# Side-chain changes in a minibinder against a UPF0033 domain protein

The site on this UPF0033 domain-containing protein from Hyphomicrobiales posed a problem of mixed chemistry. Nonpolar side chains, which gain from being buried, lay among charged ones, which are costly to strip of water unless they find a partner. A 74-residue helical minibinder had to accommodate both.

Target sequence, possibly one domain of the protein: MRSALRMVDSPNKDRAPGFGRRTPAADPVTGELYLDLKGLKCPMPALRTRKALAEAACGTRLVVSCTDPMSVIDIPHLAAETGNVFEGREVTDGVITFRLRKTCAPKTSAPKTGP

Starting binder: SNMIEEFKNLVRYQIRRIKKFLRSGARLPKKLLRIIIKRQKEVLREMEKLRDEPGMERLIREMRRLIRRLERLL

Modelled complex:
């Protein structure tokens, strides 16, 4: 019982920044939005990334750092679901860093120029 | 005591996401796949401690099946 409950993020305020924090502003030099989600467990990394993508200006590049293994599946998938671009990921010492790009192009506007 | 229900909801969410991944045909580096498998085995061990909870035995069978499918990708 006790161990199983540790796999769920705390139902009270918990350490998830969403209850009193705003999405960080993009770096004024690089234009990249750094989103530090290390330590957060499923589903919080996906929810935070989804919020940041929704709030980001078109063309913003997000750099998302996670330690929850489920993020390997969730982050690329949510980028596609929300019409955004997954550009890549890196893994170093248990930290998975995702690179995403906010797009504002309609996801259904893919004109084909076939023969 | 909705903590057990929250755990079951987390498990259902993970099962759903893993199924969607497997259906997509997407590939992962084997190193990342091993990390996911290890975590899901830890989740399975916690589920087994709660086997007597309503609905848990079905979720256990589903998770075991999904872990085997993930392992075949190694």
């Amino acid at each position: 019982m006790r161990s199983a409950l540790r796999m769920v993020d705390s139902p009270n305020k918990d350490r998830a920044p969403g209850f009193g924090r705003r999405t960080p502003a993009a770096d004024p030099v690089t234009g990249e939005l750094y989103l530090d989600l290390k330590g957060l467990k499923c589903p919080m990394p996906a929810l935070r990334t989804r919020k940041a993508l929704a709030e980001a200006a078109c063309g913003t590049r997000l750099v998302v750092s996670c330690t929850d293994p489920m993020s390997v599946i969730d982050i690329p998938h949510l980028a596609a679901e929300t019409g955004n671009v997954f550009e890549g990921r890196e893994v170093t010492d248990g930290v998975i860093t995702f690179r995403l790009r906010k797009t504002c192009a309609p996801k259904t506007s893919a004109p084909k120029t076939g023969p | 005591s909705n903590m057990i229900e929250e755990f079951k909801n987390l498990v259902r969410y993970q099962i759903r996401r893993i199924k969607k991944f497997l259906r997509s045909g997407a590939r992962l580096p084997k190193k990342l796949l091993r990390i996911i498998i290890k975590r899901q085995k830890e989740v399975l061990r916690e589920m087994e401690k709660l086997r007597d909870e309503p609905g848990m035995e079905r979720l256990i069978r589903e998770m075991r099946r999904l872990i085997r499918r993930l392992e075949r990708l190694l």

All structures and effects on binding were computed, and none was tested experimentally. Each trial changed the running best binder, initially the starting design.

## 1. Ile36→Tyr

The predicted effect of Ile36→Tyr was reduced target engagement relative to the running best. The change put a large phenol in place of a branched aliphatic side chain in helix 2. Neither binder could be placed reliably on the target, so no contact explained the loss, and Ile36 stayed.

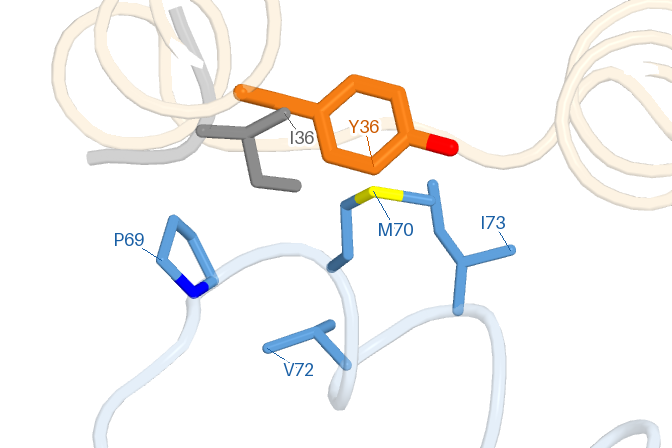
Ile36→Tyr, with the old side chain in gray, the new one in orange, and target residues Pro69, Met70, Val72 and Ile73 in blue. Only one of the repeated predictions is pictured each time, with dashes for its possible hydrogen bonds; a bond that most other predictions lack is treated as absent in the text.

## 2. Gln40→Ala

Carrying Gln40→Ala, the binder was predicted to bind worse than the running best. Alanine generally suits a helix, but it left this helix 2 position without glutamine's reach or amide. The binding geometry was uncertain before and after, leaving the cause open. Gln40 was retained.

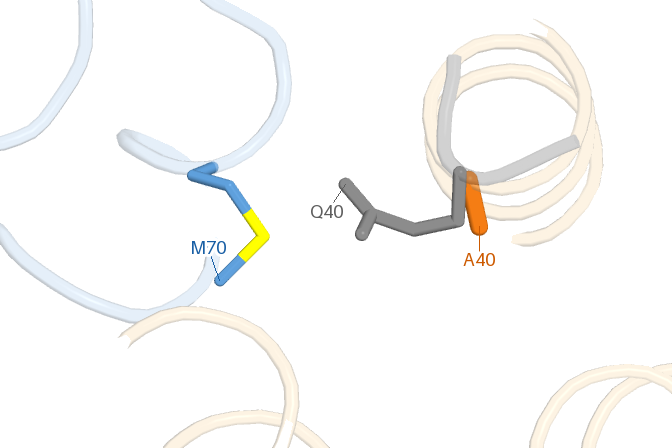
Gln40→Ala beside target Met70.

## 3. Glu46→Phe

According to the prediction, the Glu46→Phe variant bound worse than the running best, and it was dropped. An acid on helix 2 became a nonpolar ring. Without a dependable model of either complex, the lost charge could not be weighed against the added bulk.

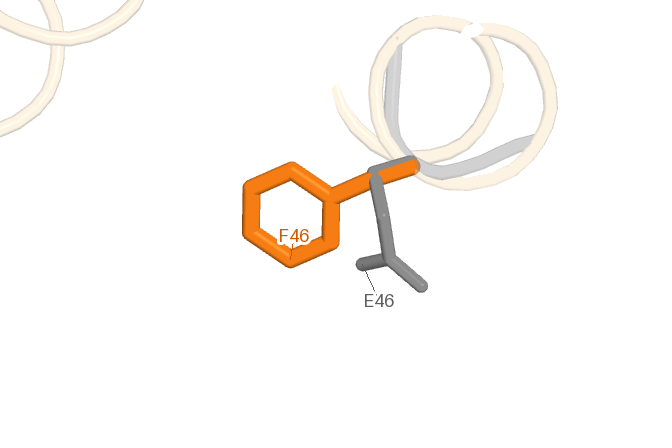
Glu46→Phe, with the old binder laid onto the new pose and no target residue near enough to draw.

## 4. Arg17→Tyr

With Arg17→Tyr, the binder's modeled hold on the target loosened, so the running best stood. A flexible, positively charged side chain on helix 1 gave way to a stiffer, neutral one. Neither version settled convincingly on the target.

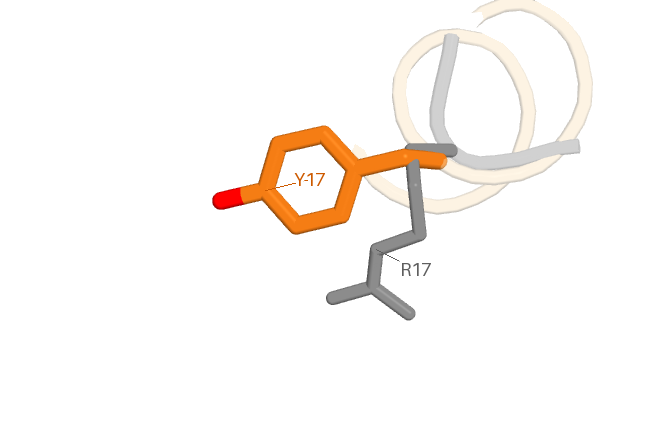
Arg17→Tyr, with the old binder superposed on the new pose and no target residue within drawing distance.

## 5. Leu10→Trp

The Leu10→Trp variant underperformed the running best in predicted binding and was set aside. This helix 1 position stayed hydrophobic but grew considerably. Crowding was conceivable, although the models were too uncertain to show it.

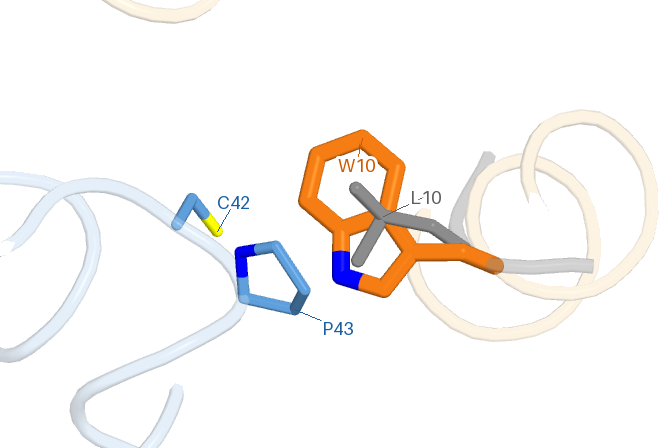
Leu10→Trp near target Cys42 and Pro43, with the old binder laid onto the new pose.

## 6. Leu32→Ile

Leu32→Ile reduced computed target engagement relative to the running best, and leucine stayed. Isoleucine has the same size but branches closer to the backbone, which may have suited helix 2 less well. No trustworthy contacts were available to check that idea.

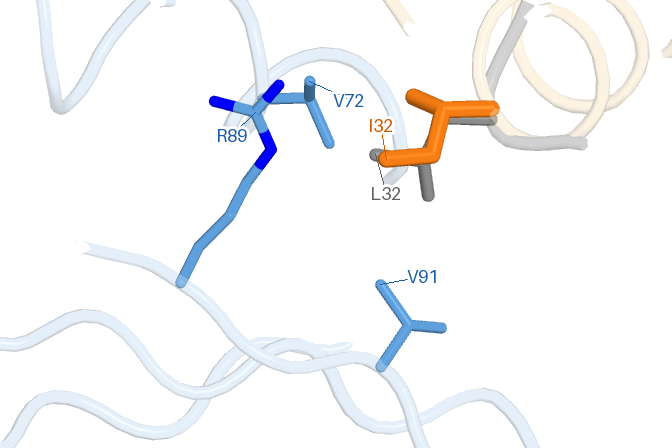
Leu32→Ile with target Val72, Arg89 and Val91.

## 7. Ile18→Tyr

Carrying Ile18→Tyr, the binder was expected to bind worse than the running best, so Ile18 remained. The change brought an aromatic ring and a hydroxyl to helix 1. Both placements on the target were doubtful and offered no explanation.

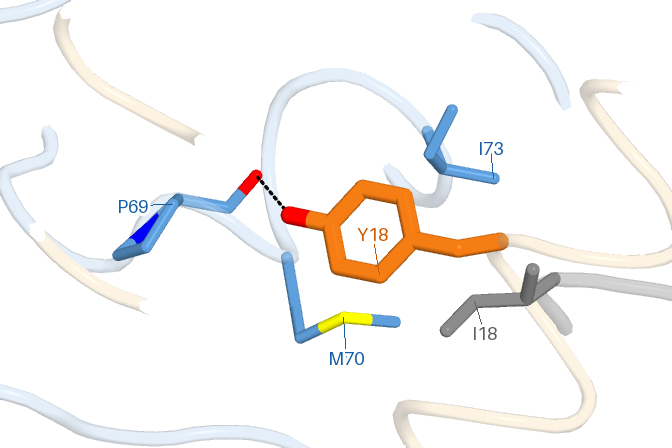
Ile18→Tyr with target Pro69, Met70 and Ile73.

## 8. Ile35→Asp

According to the prediction, the Ile35→Asp variant bound far better than the running best, which it replaced. The previously uncertain complex now had a credible arrangement, with Asp35 of helix 2 resting against target Pro69.

That contact alone hardly explained so large a gain. Possibly a short carboxylate suited a partly exposed position, or removing a hydrophobic side chain discouraged competing orientations.

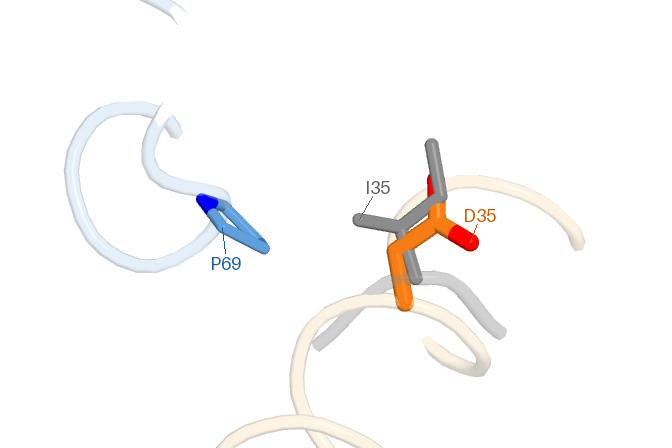
Ile35→Asp beside target Pro69.

## 9. Arg17→Asn

With Arg17→Asn, the predicted hold on the target tightened, and the change joined Asp35 in the running best. From helix 1, arginine had formed salt bridges with target Asp74 and Glu81 and leaned on target His77. Asparagine traded these for a hydrogen bond to Asp74.

A compact amide may have fitted at less cost than a long, charged chain that had to be immobilized and partly dehydrated. The earlier loss with bulky tyrosine was compatible with this, though it came in a different background.

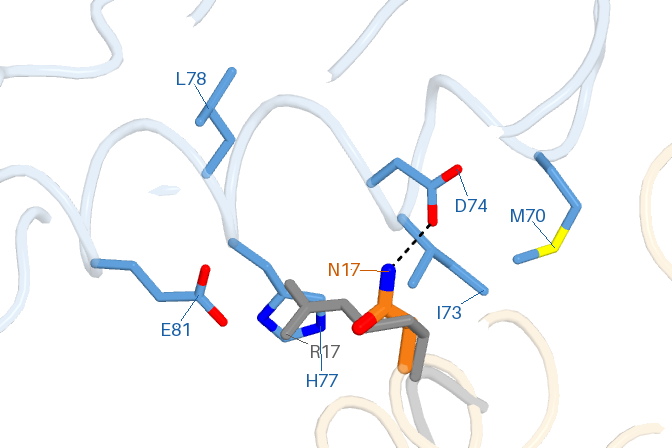
Arg17→Asn among target Met70, Ile73, Asp74, His77, Leu78 and Glu81.

## 10. Arg27→Lys

The Arg27→Lys variant roughly matched the running best in predicted binding and was not adopted. In the binder's loop, arginine had only grazed target Pro115, and lysine just brushed target Arg89. Keeping the charge at so peripheral a position probably altered little.

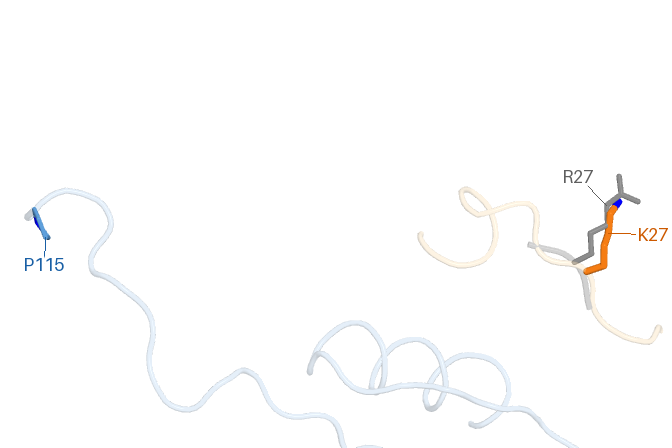
Arg27→Lys with target Pro115.

## 11. Tyr13→Gln and Arg16→Glu

The joint effect of Tyr13→Gln and Arg16→Glu was a large drop in predicted engagement relative to the running best, and neither was kept. On helix 1, Tyr13 had covered target Cys42, Pro43 and Asp74, whereas glutamine scarcely reached Pro43. Arg16 had lightly touched target Glu81, while glutamate found no stable partner. Binder Leu10 gained packing against target Pro43.

Losing the ring's broad surface may have hurt, as may placing an acid near target Glu81, but the trial could not separate the two.

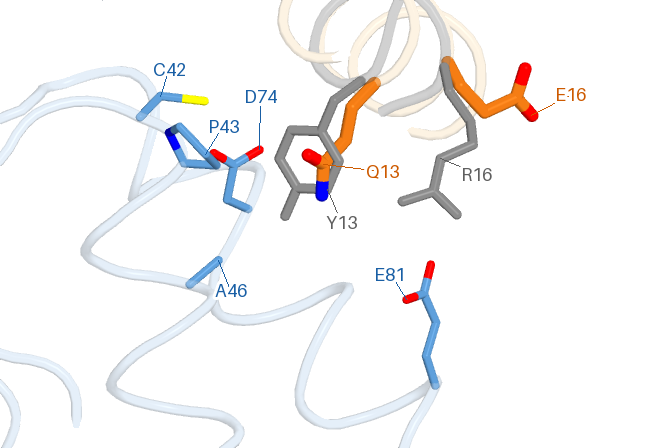
Tyr13→Gln and Arg16→Glu with target Cys42, Pro43, Ala46, Asp74 and Glu81.

## 12. Tyr13→Trp

Carrying Tyr13→Trp, the binder was predicted to bind far worse than the running best. Tryptophan preserved tyrosine's contacts with target Cys42, Pro43 and Asp74 and added target Ala46, while binder Leu10 again met Pro43.

These contacts did not account for the loss. The larger indole may have strained the fit, or tyrosine's hydroxyl may have mattered beside the target's acid. Tyr13 stayed.

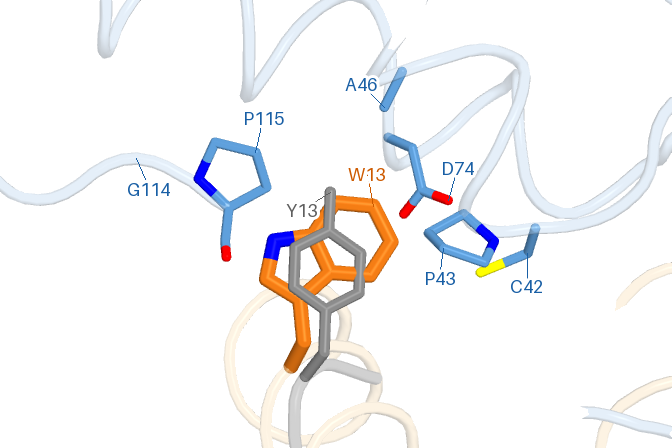
Tyr13→Trp with target Cys42, Pro43, Ala46, Asp74, Gly114 and Pro115.

## 13. Leu10→Thr and Leu28→Val

According to the prediction, the variant with Leu10→Thr and Leu28→Val bound better than the running best, and both changes were carried forward. On helix 1, Leu10 had lain against target Met7, Val8 and Cys42, while threonine met Val8 and Pro43. In the binder's loop, Leu28 had contacted target Val72 and Pro115, and valine kept only Val72.

Smaller side chains may have let the binder seat more comfortably, in keeping with the earlier loss from tryptophan at position 10. Neither change was tried alone, so the credit belonged to the pair.

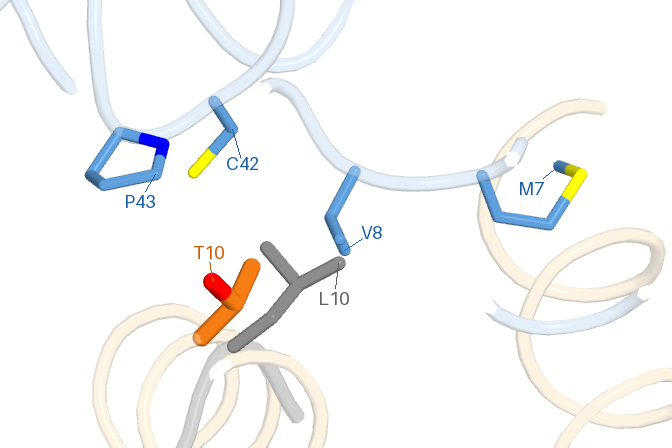
Leu10→Thr with target Met7, Val8, Cys42 and Pro43.

## 14. Ile4→Leu

With Ile4→Leu, the computed hold on the target was essentially unchanged, and the running best kept isoleucine. Near the start of helix 1, both isomers made only glancing contact with target Leu5, so their branching presumably mattered little.

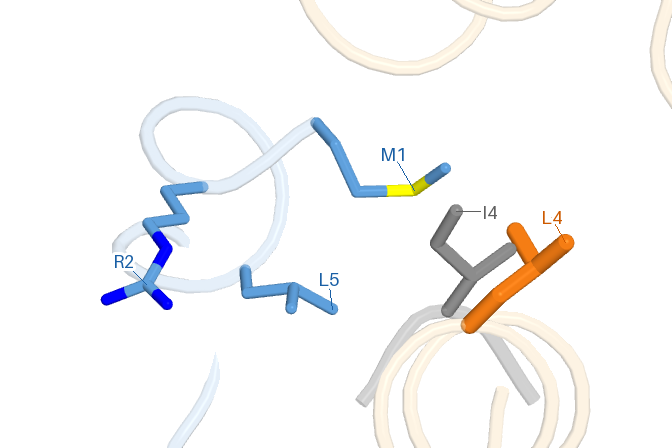
Ile4→Leu with target Met1, Arg2 and Leu5.

## 15. Gln40→Lys

The Gln40→Lys variant fell far short of the running best in predicted binding and was discarded. Both side chains lay against target Met70. Elsewhere on helix 2, binder Leu32 exchanged its contact with target Val91 for one with Ile96, suggesting a shift in seating.

A charge beside nonpolar methionine may have been costly. Since alanine had also lost ground, the position seemed to favor both reach and neutrality.

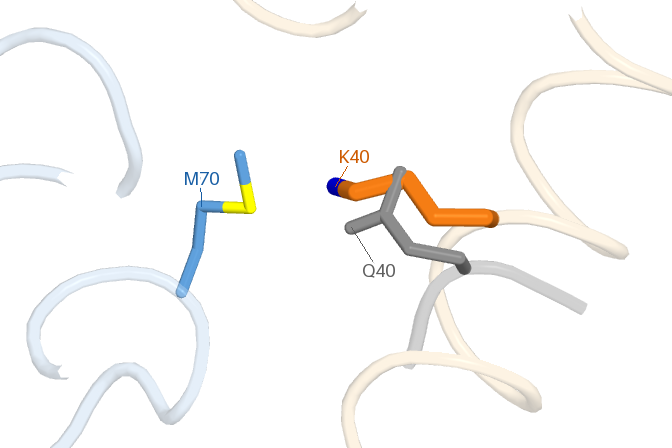
Gln40→Lys beside target Met70.

## 16. Lys20→Gln

Lys20→Gln left modeled engagement comparable to the running best, and lysine was retained. This helix 1 residue gave up a salt bridge with target Glu81 and instead rested on target His77. The new packing may have compensated, or the ion pair may have been worth little, as is common near solvent.

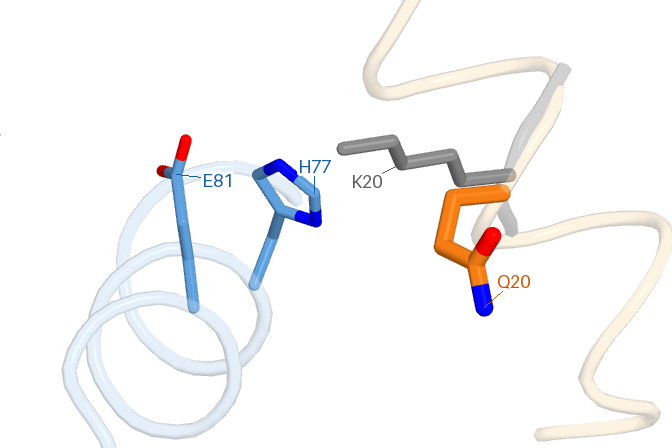
Lys20→Gln with target His77 and Glu81.

## 17. Leu32→Trp

Carrying Leu32→Trp, the binder was expected to bind worse than the running best, which stood. Tryptophan met the same target residues as leucine: Val72, Arg89 and Val91. On the other helix, however, binder Tyr13 lost its packing against target Asp74, so the extra bulk may have nudged the binder out of place.

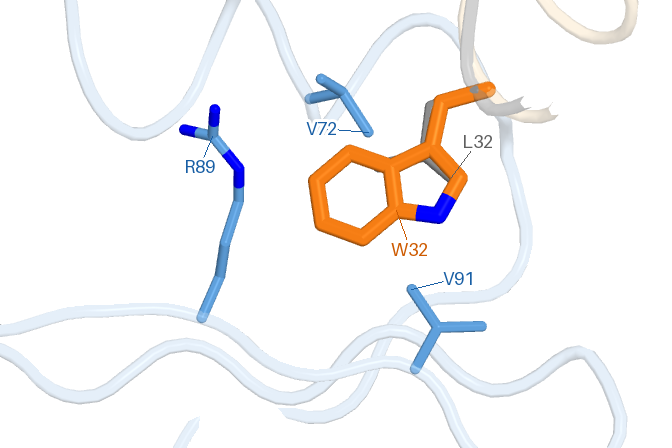
Leu32→Trp with target Val72, Arg89 and Val91.

## 18. Leu32→Phe

According to the prediction, the Leu32→Phe variant bound worse than the running best, and it was not kept. Phenylalanine preserved leucine's contacts with target Val72, Arg89 and Val91, but binder Tyr13 again parted from target Asp74. Together with the tryptophan and isoleucine results, this suggested that leucine's shape mattered beyond its hydrophobicity.

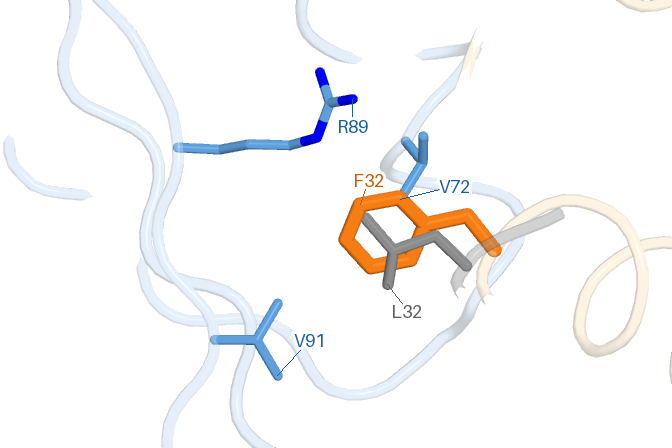
Leu32→Phe with target Val72, Arg89 and Val91.

## The best design and what the target favored

The best design carried Leu10→Thr, Arg17→Asn, Leu28→Val and Ile35→Asp. It was predicted to bind far better than the start, with a confidently modeled interface.

Final binder: SNMIEEFKNTVRYQIRNIKKFLRSGARVPKKLLRDIIKRQKEVLREMEKLRDEPGMERLIREMRRLIRRLERLL

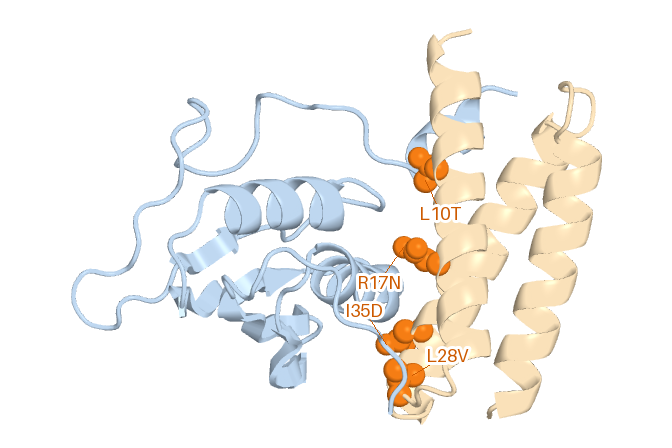
The whole final complex, with the target in pale blue, the binder in pale orange and side chains that differ from the start as orange spheres.

The predictions favored mostly nonpolar cover for the target helix bearing Pro69, Met70, Val72 and Ile73. Binder Ile18, Phe21, Val28, Leu32 and Ile36 supplied it, with neutral Gln40 against target Met70. Alongside, binder Arg39 paired with target Asp68, and a short acid at binder position 35 gave the largest gain.

Around target Cys42, Pro43 and Asp74, the favored binder had tyrosine at 13, a small hydrogen-bonding amide at 17, and threonine at 10, tested only together with valine at 28. Binder Gln14 added packing, and Arg16 and Lys20 formed salt bridges with target Glu81, although the one from Lys20 appeared replaceable. Binder Met3, Phe7 and Leu50 covered the target's N-terminal segment, where binder Glu46 and Lys49 hydrogen-bonded to target Ser3.

The predictions disfavored aromatics at binder position 32, tryptophan at 13, lysine at 40, and Gln13 combined with Glu16. Less securely, because those complexes were poorly defined, they also disfavored Ala40, Ile32 and the aromatics tried at 10, 17, 18, 36 and 46. Peripheral positions 4 and 27 tolerated conservative changes. Overall, they favored side chains matched in shape and polarity over ones that simply touched more of the target.